The target was a Zn-ribbon domain-containing OB-fold protein from an unclassified Blastomonas.

Target sequence: MSAFQKALELGRIDLPCCNGCGRFHAPARLACPHCGATALQNRELRTTGTVLATTRVYRAPDEYHRSLVPYTLVLVAMDDDVILMGHTPEDAAIGDRLAAAPSGSQGAWHVQFRSLNDD

Starting minibinder sequence: QIEPDPSLSDDEMVEKLRREFIKRAFRQYGVTDKKLQRLIYKYAELIKENMLHAVREFRATGDTEKLLRSFLAQAVLALEYAQEELAQ

The predicted pose of the binder on its target:
Amino acid sequence: MSAFQKALELGRIDLPCCNGCGRFHAPARLACPHCGATALQNRELRTTGTVLATTRVYRAPDEYHRSLVPYTLVLVAMDDDVILMGHTPEDAAIGDRLAAAPSGSQGAWHVQFRSLNDD
Amino acid sequence: QIEPDPSLSDDEMVEKLRREFIKRAFRQYGVTDKKLQRLIYKYAELIKENMLHAVREFRATGDTEKLLRSFLAQAVLALEYAQEELAQ
Repeated sequence: MSAFQKALELGRIDLPCCNGCGRFHAPARLACPHCGATALQNRELRTTGTVLATTRVYRAPDEYHRSLVPYTLVLVAMDDDVILMGHTPEDAAIGDRLAAAPSGSQGAWHVQFRSLNDD
Repeated sequence: QIEPDPSLSDDEMVEKLRREFIKRAFRQYGVTDKKLQRLIYKYAELIKENMLHAVREFRATGDTEKLLRSFLAQAVLALEYAQEELAQ
């Protein structure tokens, strides 16, 4: 299980952070595009961000997400200046402020976004 | 820079927009590995129906921004699926 998935199970959203330039990078599978460093350290991401894009997903190739379709996917420009993808049960519009939280159960975790007004 | 051409068929519009947004994703995420590129195109084809739905919504609403942002999100989704497969 990836470090990203392990953190989700603990109630955190962790992403690689470059020790050389200090920027967060997502997804965790990519090297730092700014300095090429492999010295990335997972750090907890702030959960708030602004919606960049929404799309409806009707077709998914994996068994877990196929069980969830149809769902709304969002791309969110996180306040820590990295794009994070997740689900939302709400009607999200470009420019909305949302907060990310882990969602799921044993072995099947994903990121879910909700409006800040419903905490 | 990227504009829908409503005179195209749905399949043609998907092909054109999908290509442009996958190329944008390659630049944005630093994707240079050919194996990863091939996987991204594979997953973009597997989820093509999502893009067809976005085109049909665009034809009903005329909302260009929503269409383009949908393709951006679908291209990133294809990239994430490809990365998950490559990591296995």

All structures and binding outcomes described here were predicted by computation, and none was measured in an experiment.

## Trial 1: Gln74Glu

Engineered into the starting design, the Gln74Glu mutation greatly loosened predicted binding. Gln74, on the binder's third helix, had rested against target Thr55 and hydrogen-bonded to it and to the backbone of target Arg56. With glutamate, the binder could not be placed reliably on the target. Glutamate has nearly the shape of glutamine, which suggested that its negative charge was the trouble. The starting design remained the incumbent.

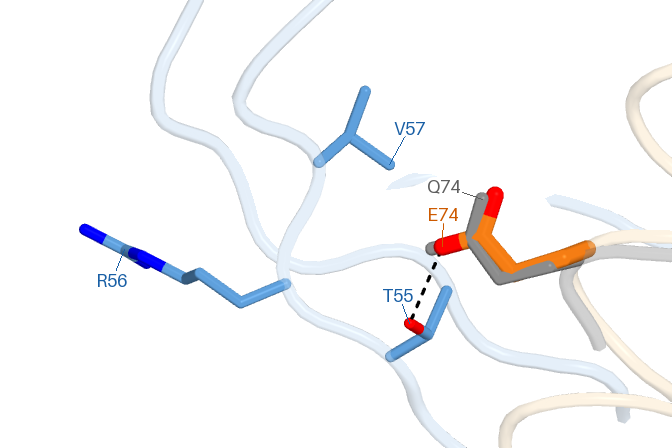
Gln74Glu, with the old side chain in gray, the new one in orange, and target Thr55, Arg56 and Val57 in blue. Each close-up shows one of several predicted models, with close polar atoms joined by dashes; the text follows the consensus of the predictions, so the two can differ.

## Trial 2: Glu84Gln

On this prediction, Glu84Gln made binding essentially no different. Neither the acid nor the amide held a lasting contact with the target from this spot near the end of the third helix, so removing the charge apparently had little to affect. Glu84 stayed.

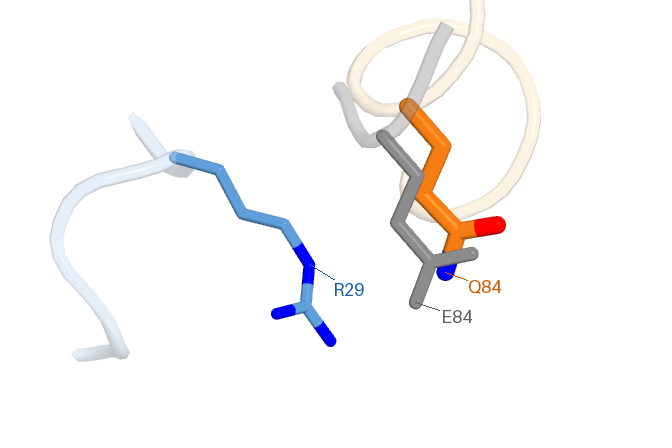
Glu84Gln, shown with target Arg29.

## Trial 3: Val76Phe

Val76Phe was modeled next, and it appeared to enhance binding. Valine, on the third helix, had touched target Leu75 and Met85, whereas phenylalanine lay against target Leu75 and Ile83. The larger ring probably covered this hydrophobic patch more fully. Binder Tyr81 also gained a hydrogen bond to target Asp62, as did binder Gln83 to the backbone of target Ala28. This design became the incumbent.

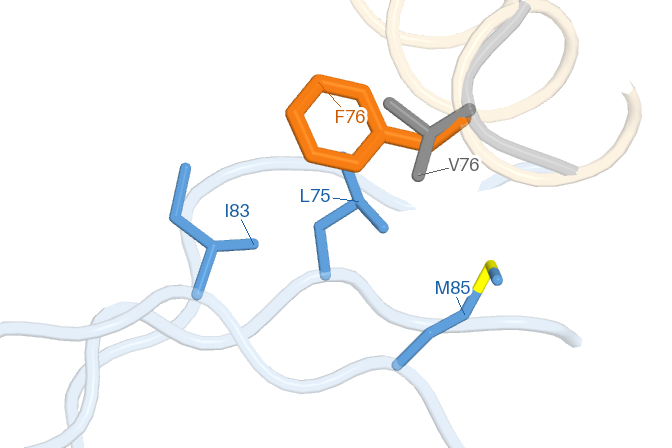
Val76Phe, shown with target Leu75, Ile83 and Met85.

## Trial 4: Gln74Glu with Phe76 in place

When Gln74Glu was tried in the new incumbent, predicted binding was sharply diminished. Glutamate kept the packing and hydrogen bond with target Thr55 but lost the bond to the target's Arg56 backbone. The recently gained hydrogen bonds from binder Tyr81 and Gln83 also disappeared. A carboxylate is costly to pull out of water, and this site probably offered too little in return. Gln74 was retained.

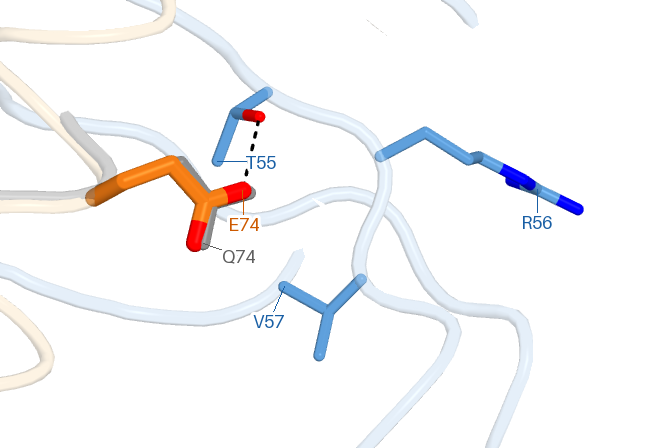
Gln74Glu, shown with target Thr55, Arg56 and Val57.

## Trial 5: Leu79Tyr

Built into the incumbent, Leu79Tyr preserved predicted binding. Leucine had leaned on target Pro27 from the third helix, while tyrosine found no consistent partner. Binder Glu49 gained a salt bridge with target Arg59, but binder Leu72 left target Leu75, and binder Gln83 lost its bond to target Ala28. These shifts may have been minor or may have canceled out. The mutation was not kept.

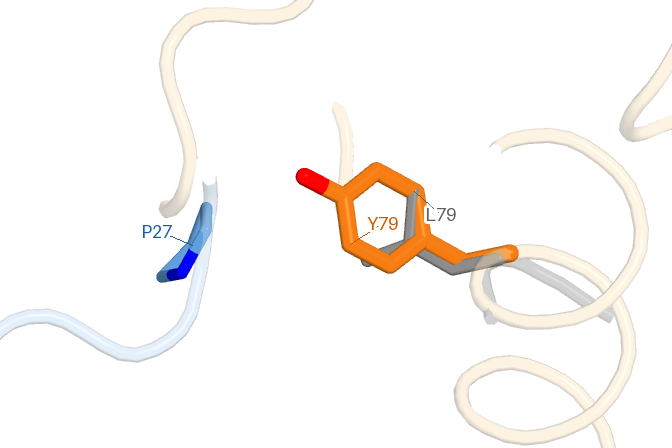
Leu79Tyr, shown with target Pro27.

## Trial 6: Leu79Phe

Leu79Phe was predicted to make binding neither stronger nor weaker. Like tyrosine, phenylalanine gave up the contact with target Pro27, and binder Gln83 again let go of target Ala28. Together, the two aromatic substitutions suggested that the packing at binder position 79 contributed little. The incumbent kept its leucine.

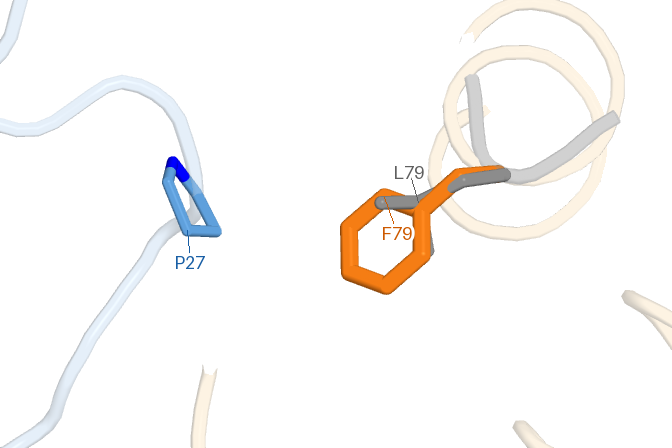
Leu79Phe, shown with target Pro27.

## Trial 7: Phe76His

The mutation modeled here was Phe76His, and it seemed to leave binding about the same. Histidine held on to target Leu75 but not Ile83, and the hydrogen bonds from binder Tyr81 and Gln83 were lost. This hinted that the earlier gain over valine owed more to a flat ring against target Leu75 than to those bonds. Phe76 stayed.

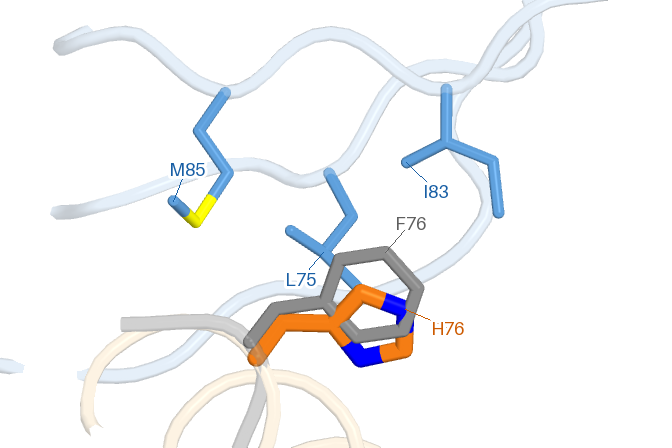
Phe76His, shown with target Leu75, Ile83 and Met85.

## Trial 8: Lys66His

In the Lys66His mutant, computed binding was preserved. Lysine, early in the third helix, had hydrogen-bonded to the side chain and backbone of target Thr54, which histidine only grazed. Binder Glu49 also came away from target Arg59, and binder Gln83 lost its bond to target Ala28. Water competes well for polar groups, which may be why these losses cost so little. The incumbent was unchanged.

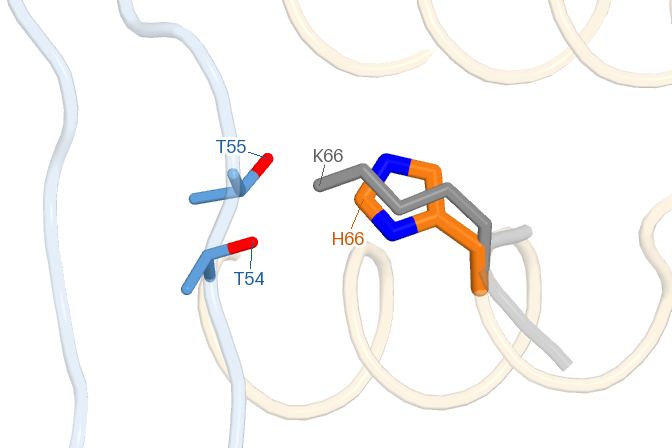
Lys66His, shown with target Thr54 and Thr55.

## Trial 9: Leu72Glu + Phe76Tyr

Introduced together into the third helix, Leu72Glu + Phe76Tyr loosened predicted binding. Leu72 had packed against target Leu75, but glutamate only brushed that residue and target Ala53. Tyr76 kept the phenylalanine's partners and added target Met85. Binder Arg69 and Ser70 lost their hydrogen bonds to the target backbone at Leu52 and Thr54, although binder Tyr29 and Glu65 picked up target Ile83 and Ile94, respectively.

A charge beside a hydrophobic patch was a plausible cause, but neither mutation was tested alone. The pair was dropped.

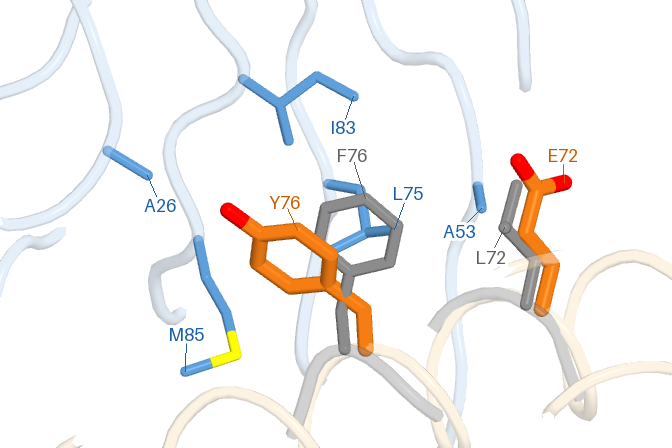
Leu72Glu + Phe76Tyr, shown with target Ala26, Ala53, Leu75, Ile83 and Met85.

## Trial 10: Ser70Asp

By this prediction, Ser70Asp made no real difference to binding. Serine, on the third helix, had hydrogen-bonded to the backbone of target Thr54. Aspartate instead sat against target Thr55 and hydrogen-bonded to it, apparently an even trade. An acid was therefore tolerable along this strand, depending on where it sat. The mutation was not carried forward.

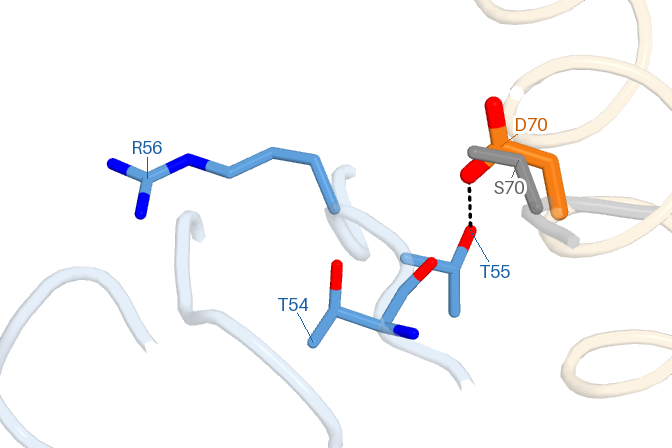
Ser70Asp, shown with target Thr54, Thr55 and Arg56.

## Trial 11: Tyr43Ile + Ala73Gly

This trial modeled Tyr43Ile + Ala73Gly, which appeared to impair binding severely. On the second helix, isoleucine maintained tyrosine's contact with target Pro61. On the third, Ala73 had nestled against target Thr55 and Leu75, and glycine scarcely reached them or target Leu73. Binder Ser70 and Gln83 also lost their hydrogen bonds to the target backbone.

Glycine removes a packing methyl group and tends to destabilize helices, making it the likelier cause, though its effect was not isolated. Neither mutation was kept.

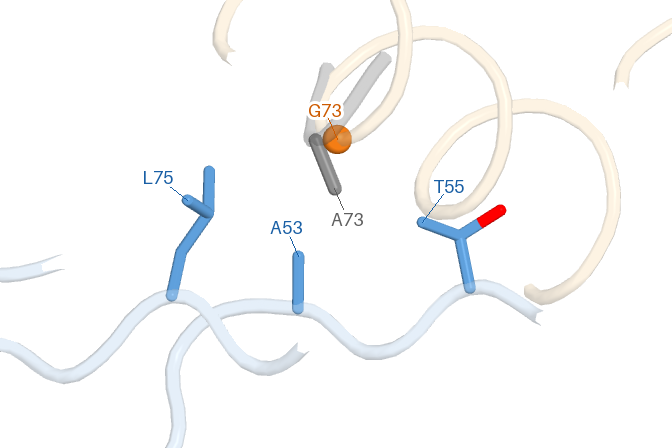
Ala73Gly, shown with target Ala53, Thr55 and Leu75.

## Trial 12: Arg69Pro + Ala73Phe

For the double mutant Arg69Pro + Ala73Phe, predicted binding was greatly diminished. Binder Arg69 had hydrogen-bonded to the backbone of target Leu52 and lain against target Ala53 and Ile94, while binder Ala73 met target Thr55 and Leu75. The mutant gave no trustworthy bound arrangement to compare. Proline may have distorted the third helix, phenylalanine may have been too large for alanine's space, or both. The incumbent stood.

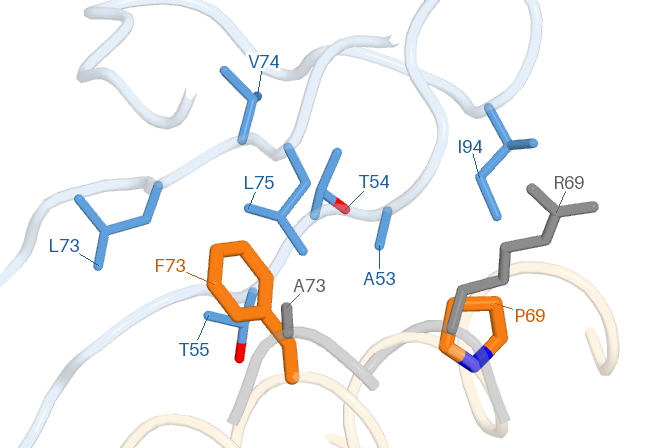
Arg69Pro + Ala73Phe, shown with target residues including Ala53, Thr55, Leu75 and Ile94.

## Trial 13: Gln74Trp

Placed in the incumbent, the Gln74Trp mutation maintained predicted binding. Tryptophan lay against target Thr55 without glutamine's hydrogen bonds. Binder Leu46 reached target Pro61, and binder Ser70 moved its hydrogen bond from target Thr54 to Thr55. Meanwhile, binder Asn50 and Ala73 lost their packing with target Arg59 and Thr55, respectively.

Glutamine's bonds thus looked replaceable, strengthening the inference that glutamate had been penalized for its charge. Gln74 stayed.

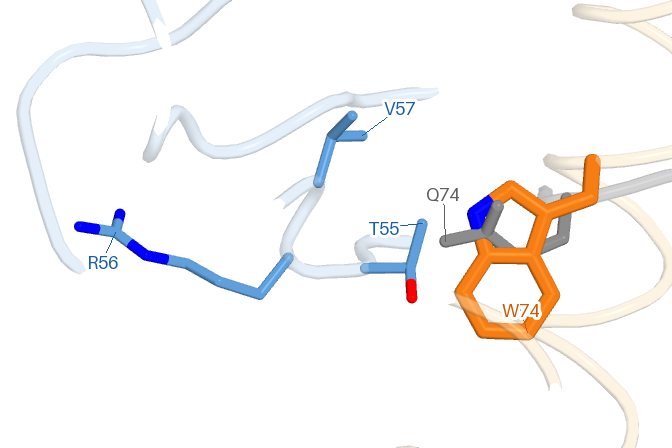
Gln74Trp, shown with target Thr55, Arg56 and Val57.

## Trial 14: Glu80Gln

Glu80Gln was expected to leave binding much as it was. Both side chains reached from the third helix to target Met85, and only the bond from binder Gln83 to target Ala28 was lost. The contact with methionine probably relied on the carbon stem these residues share, with charge mattering little. The incumbent did not change.

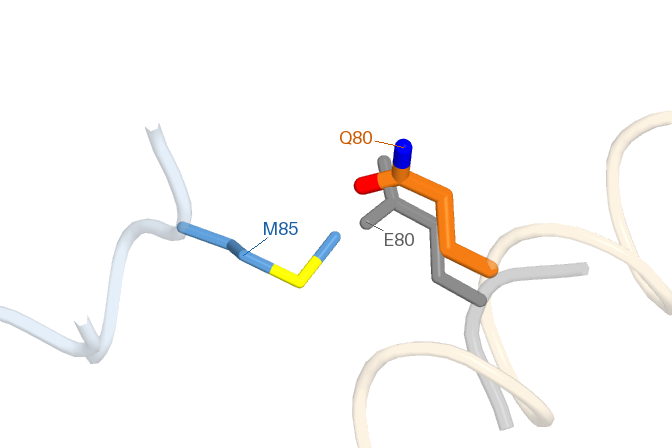
Glu80Gln, shown with target Met85.

## Trial 15: Leu77Met

When Leu77Met was modeled, it appeared to enhance binding greatly. Leucine, midway along the third helix, had contacted target Val57, Leu73 and Met85. Methionine kept these and extended to target Ala60. Binder Ile47 also settled against target Pro61, while binder Leu72 left target Leu75. Longer, unbranched and more flexible, methionine probably followed the shape of this hydrophobic site more closely. The design, carrying Phe76 and Met77, became the incumbent.

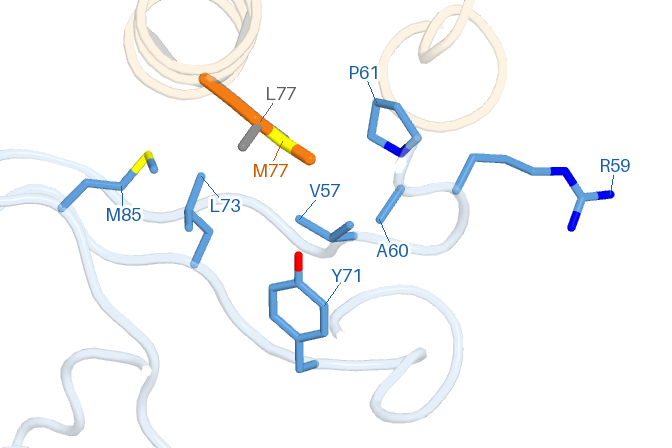
Leu77Met, shown with target residues including Val57, Ala60, Leu73 and Met85.

## Trial 16: Ala73Glu

In the Ala73Glu mutant, computed binding fell steeply. Alanine had fitted against target Thr55 and Leu75, but with glutamate no dependable model of the complex emerged. Added bulk, a buried charge or both could have been responsible. This single mutation supported the suspicion, raised by the earlier pairs, that binder position 73 was hard to change. Alanine was retained.

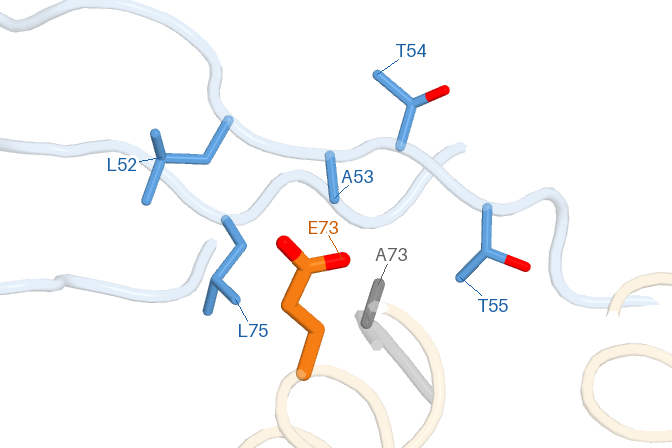
Ala73Glu, shown with target Leu52, Ala53, Thr54, Thr55 and Leu75.

## Trial 17: Gln83Thr

Engineered into the incumbent, Gln83Thr preserved predicted binding. The shorter threonine, late in the third helix, still touched target Pro27 but lacked glutamine's hydrogen bond to the backbone of target Ala28. The backbone of binder Tyr29 gained a hydrogen bond to target Arg29. As in several earlier trials, the Ala28 bond seemed dispensable. The mutation was not adopted.

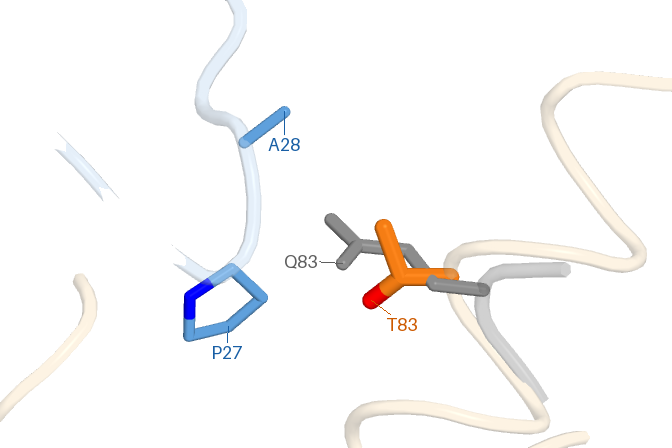
Gln83Thr, shown with target Pro27 and Ala28.

## Trial 18: Ser70Ala + Glu80Trp

On this prediction, Ser70Ala + Glu80Trp made binding stronger. In this incumbent, binder Ser70 only skimmed target Thr54 and Thr55, and alanine did the same. Trp80 kept glutamate's contact with target Met85 and spread onto target Phe4 and Ala26, while binder Glu84 gained a hydrogen bond to target Ser2.

The broad indole ring covering more nonpolar surface was the most visible explanation. However, alanine favors helices more than serine does, and neither mutation was tried alone, so the credit could not be divided. Both were kept.

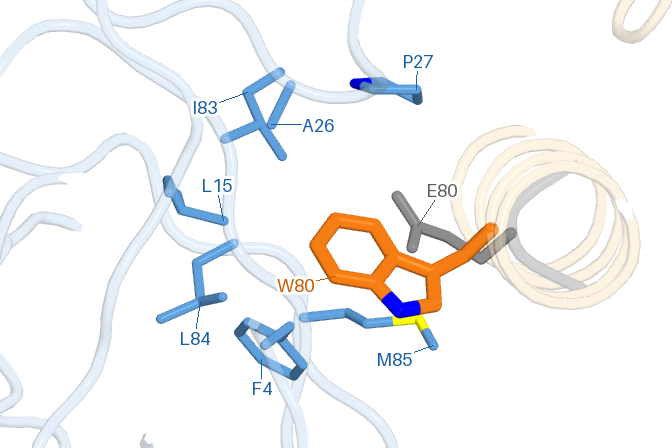
Glu80Trp, shown with target residues including Phe4, Ala26 and Met85.

## The resulting design

The best design overall carried Ser70Ala + Val76Phe + Leu77Met + Glu80Trp, all on the third helix. Its interface was modeled with confidence, and its predicted binding was far better than that of the starting design.

Final sequence: QIEPDPSLSDDEMVEKLRREFIKRAFRQYGVTDKKLQRLIYKYAELIKENMLHAVREFRATGDTEKLLRAFLAQAFMALWYAQEELAQ

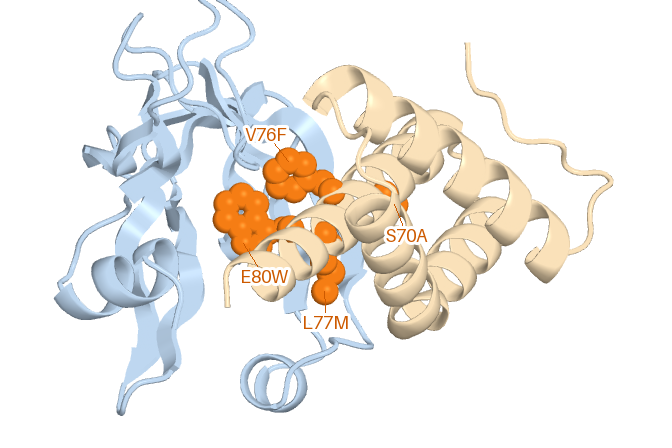
The whole final complex, with the target in pale blue, the binder in pale orange and the side chains that differ from the start as orange spheres.

## What this target wanted from a binder

The predictions favored a third helix presenting well-fitted nonpolar side chains to the target's strands. That meant a small alanine at binder position 73 against target Thr55 and Leu75, an aromatic ring at 76 over target Leu75, and a flexible methionine at 77 among target Val57, Ala60 and Leu73. Tryptophan at 80, spanning target Phe4, Ala26 and Met85, was favored in combination with alanine at 70. Binder position 74 suited a neutral residue against target Thr55, either glutamine or tryptophan.

Around this core, binder Asn50 hydrogen-bonded to the target backbone at Tyr58 and Arg59, and binder Arg69 did so at Leu52. Binder Tyr43, Ile47 and Tyr81 gathered around target Pro61. None of these supporting residues was mutated alone, so their individual worth remained uncertain.

The predictions argued strongly against glutamate at binder positions 73 and 74. They also disfavored the pairs containing glycine or phenylalanine at 73, proline at 69 or glutamate at 72. The substitutions tried at 66, 79, 83 and 84 made little difference. Overall, the predictions tolerated the loss of several hydrogen bonds and favored fuller hydrophobic packing, with negative charge kept out of the center of the interface.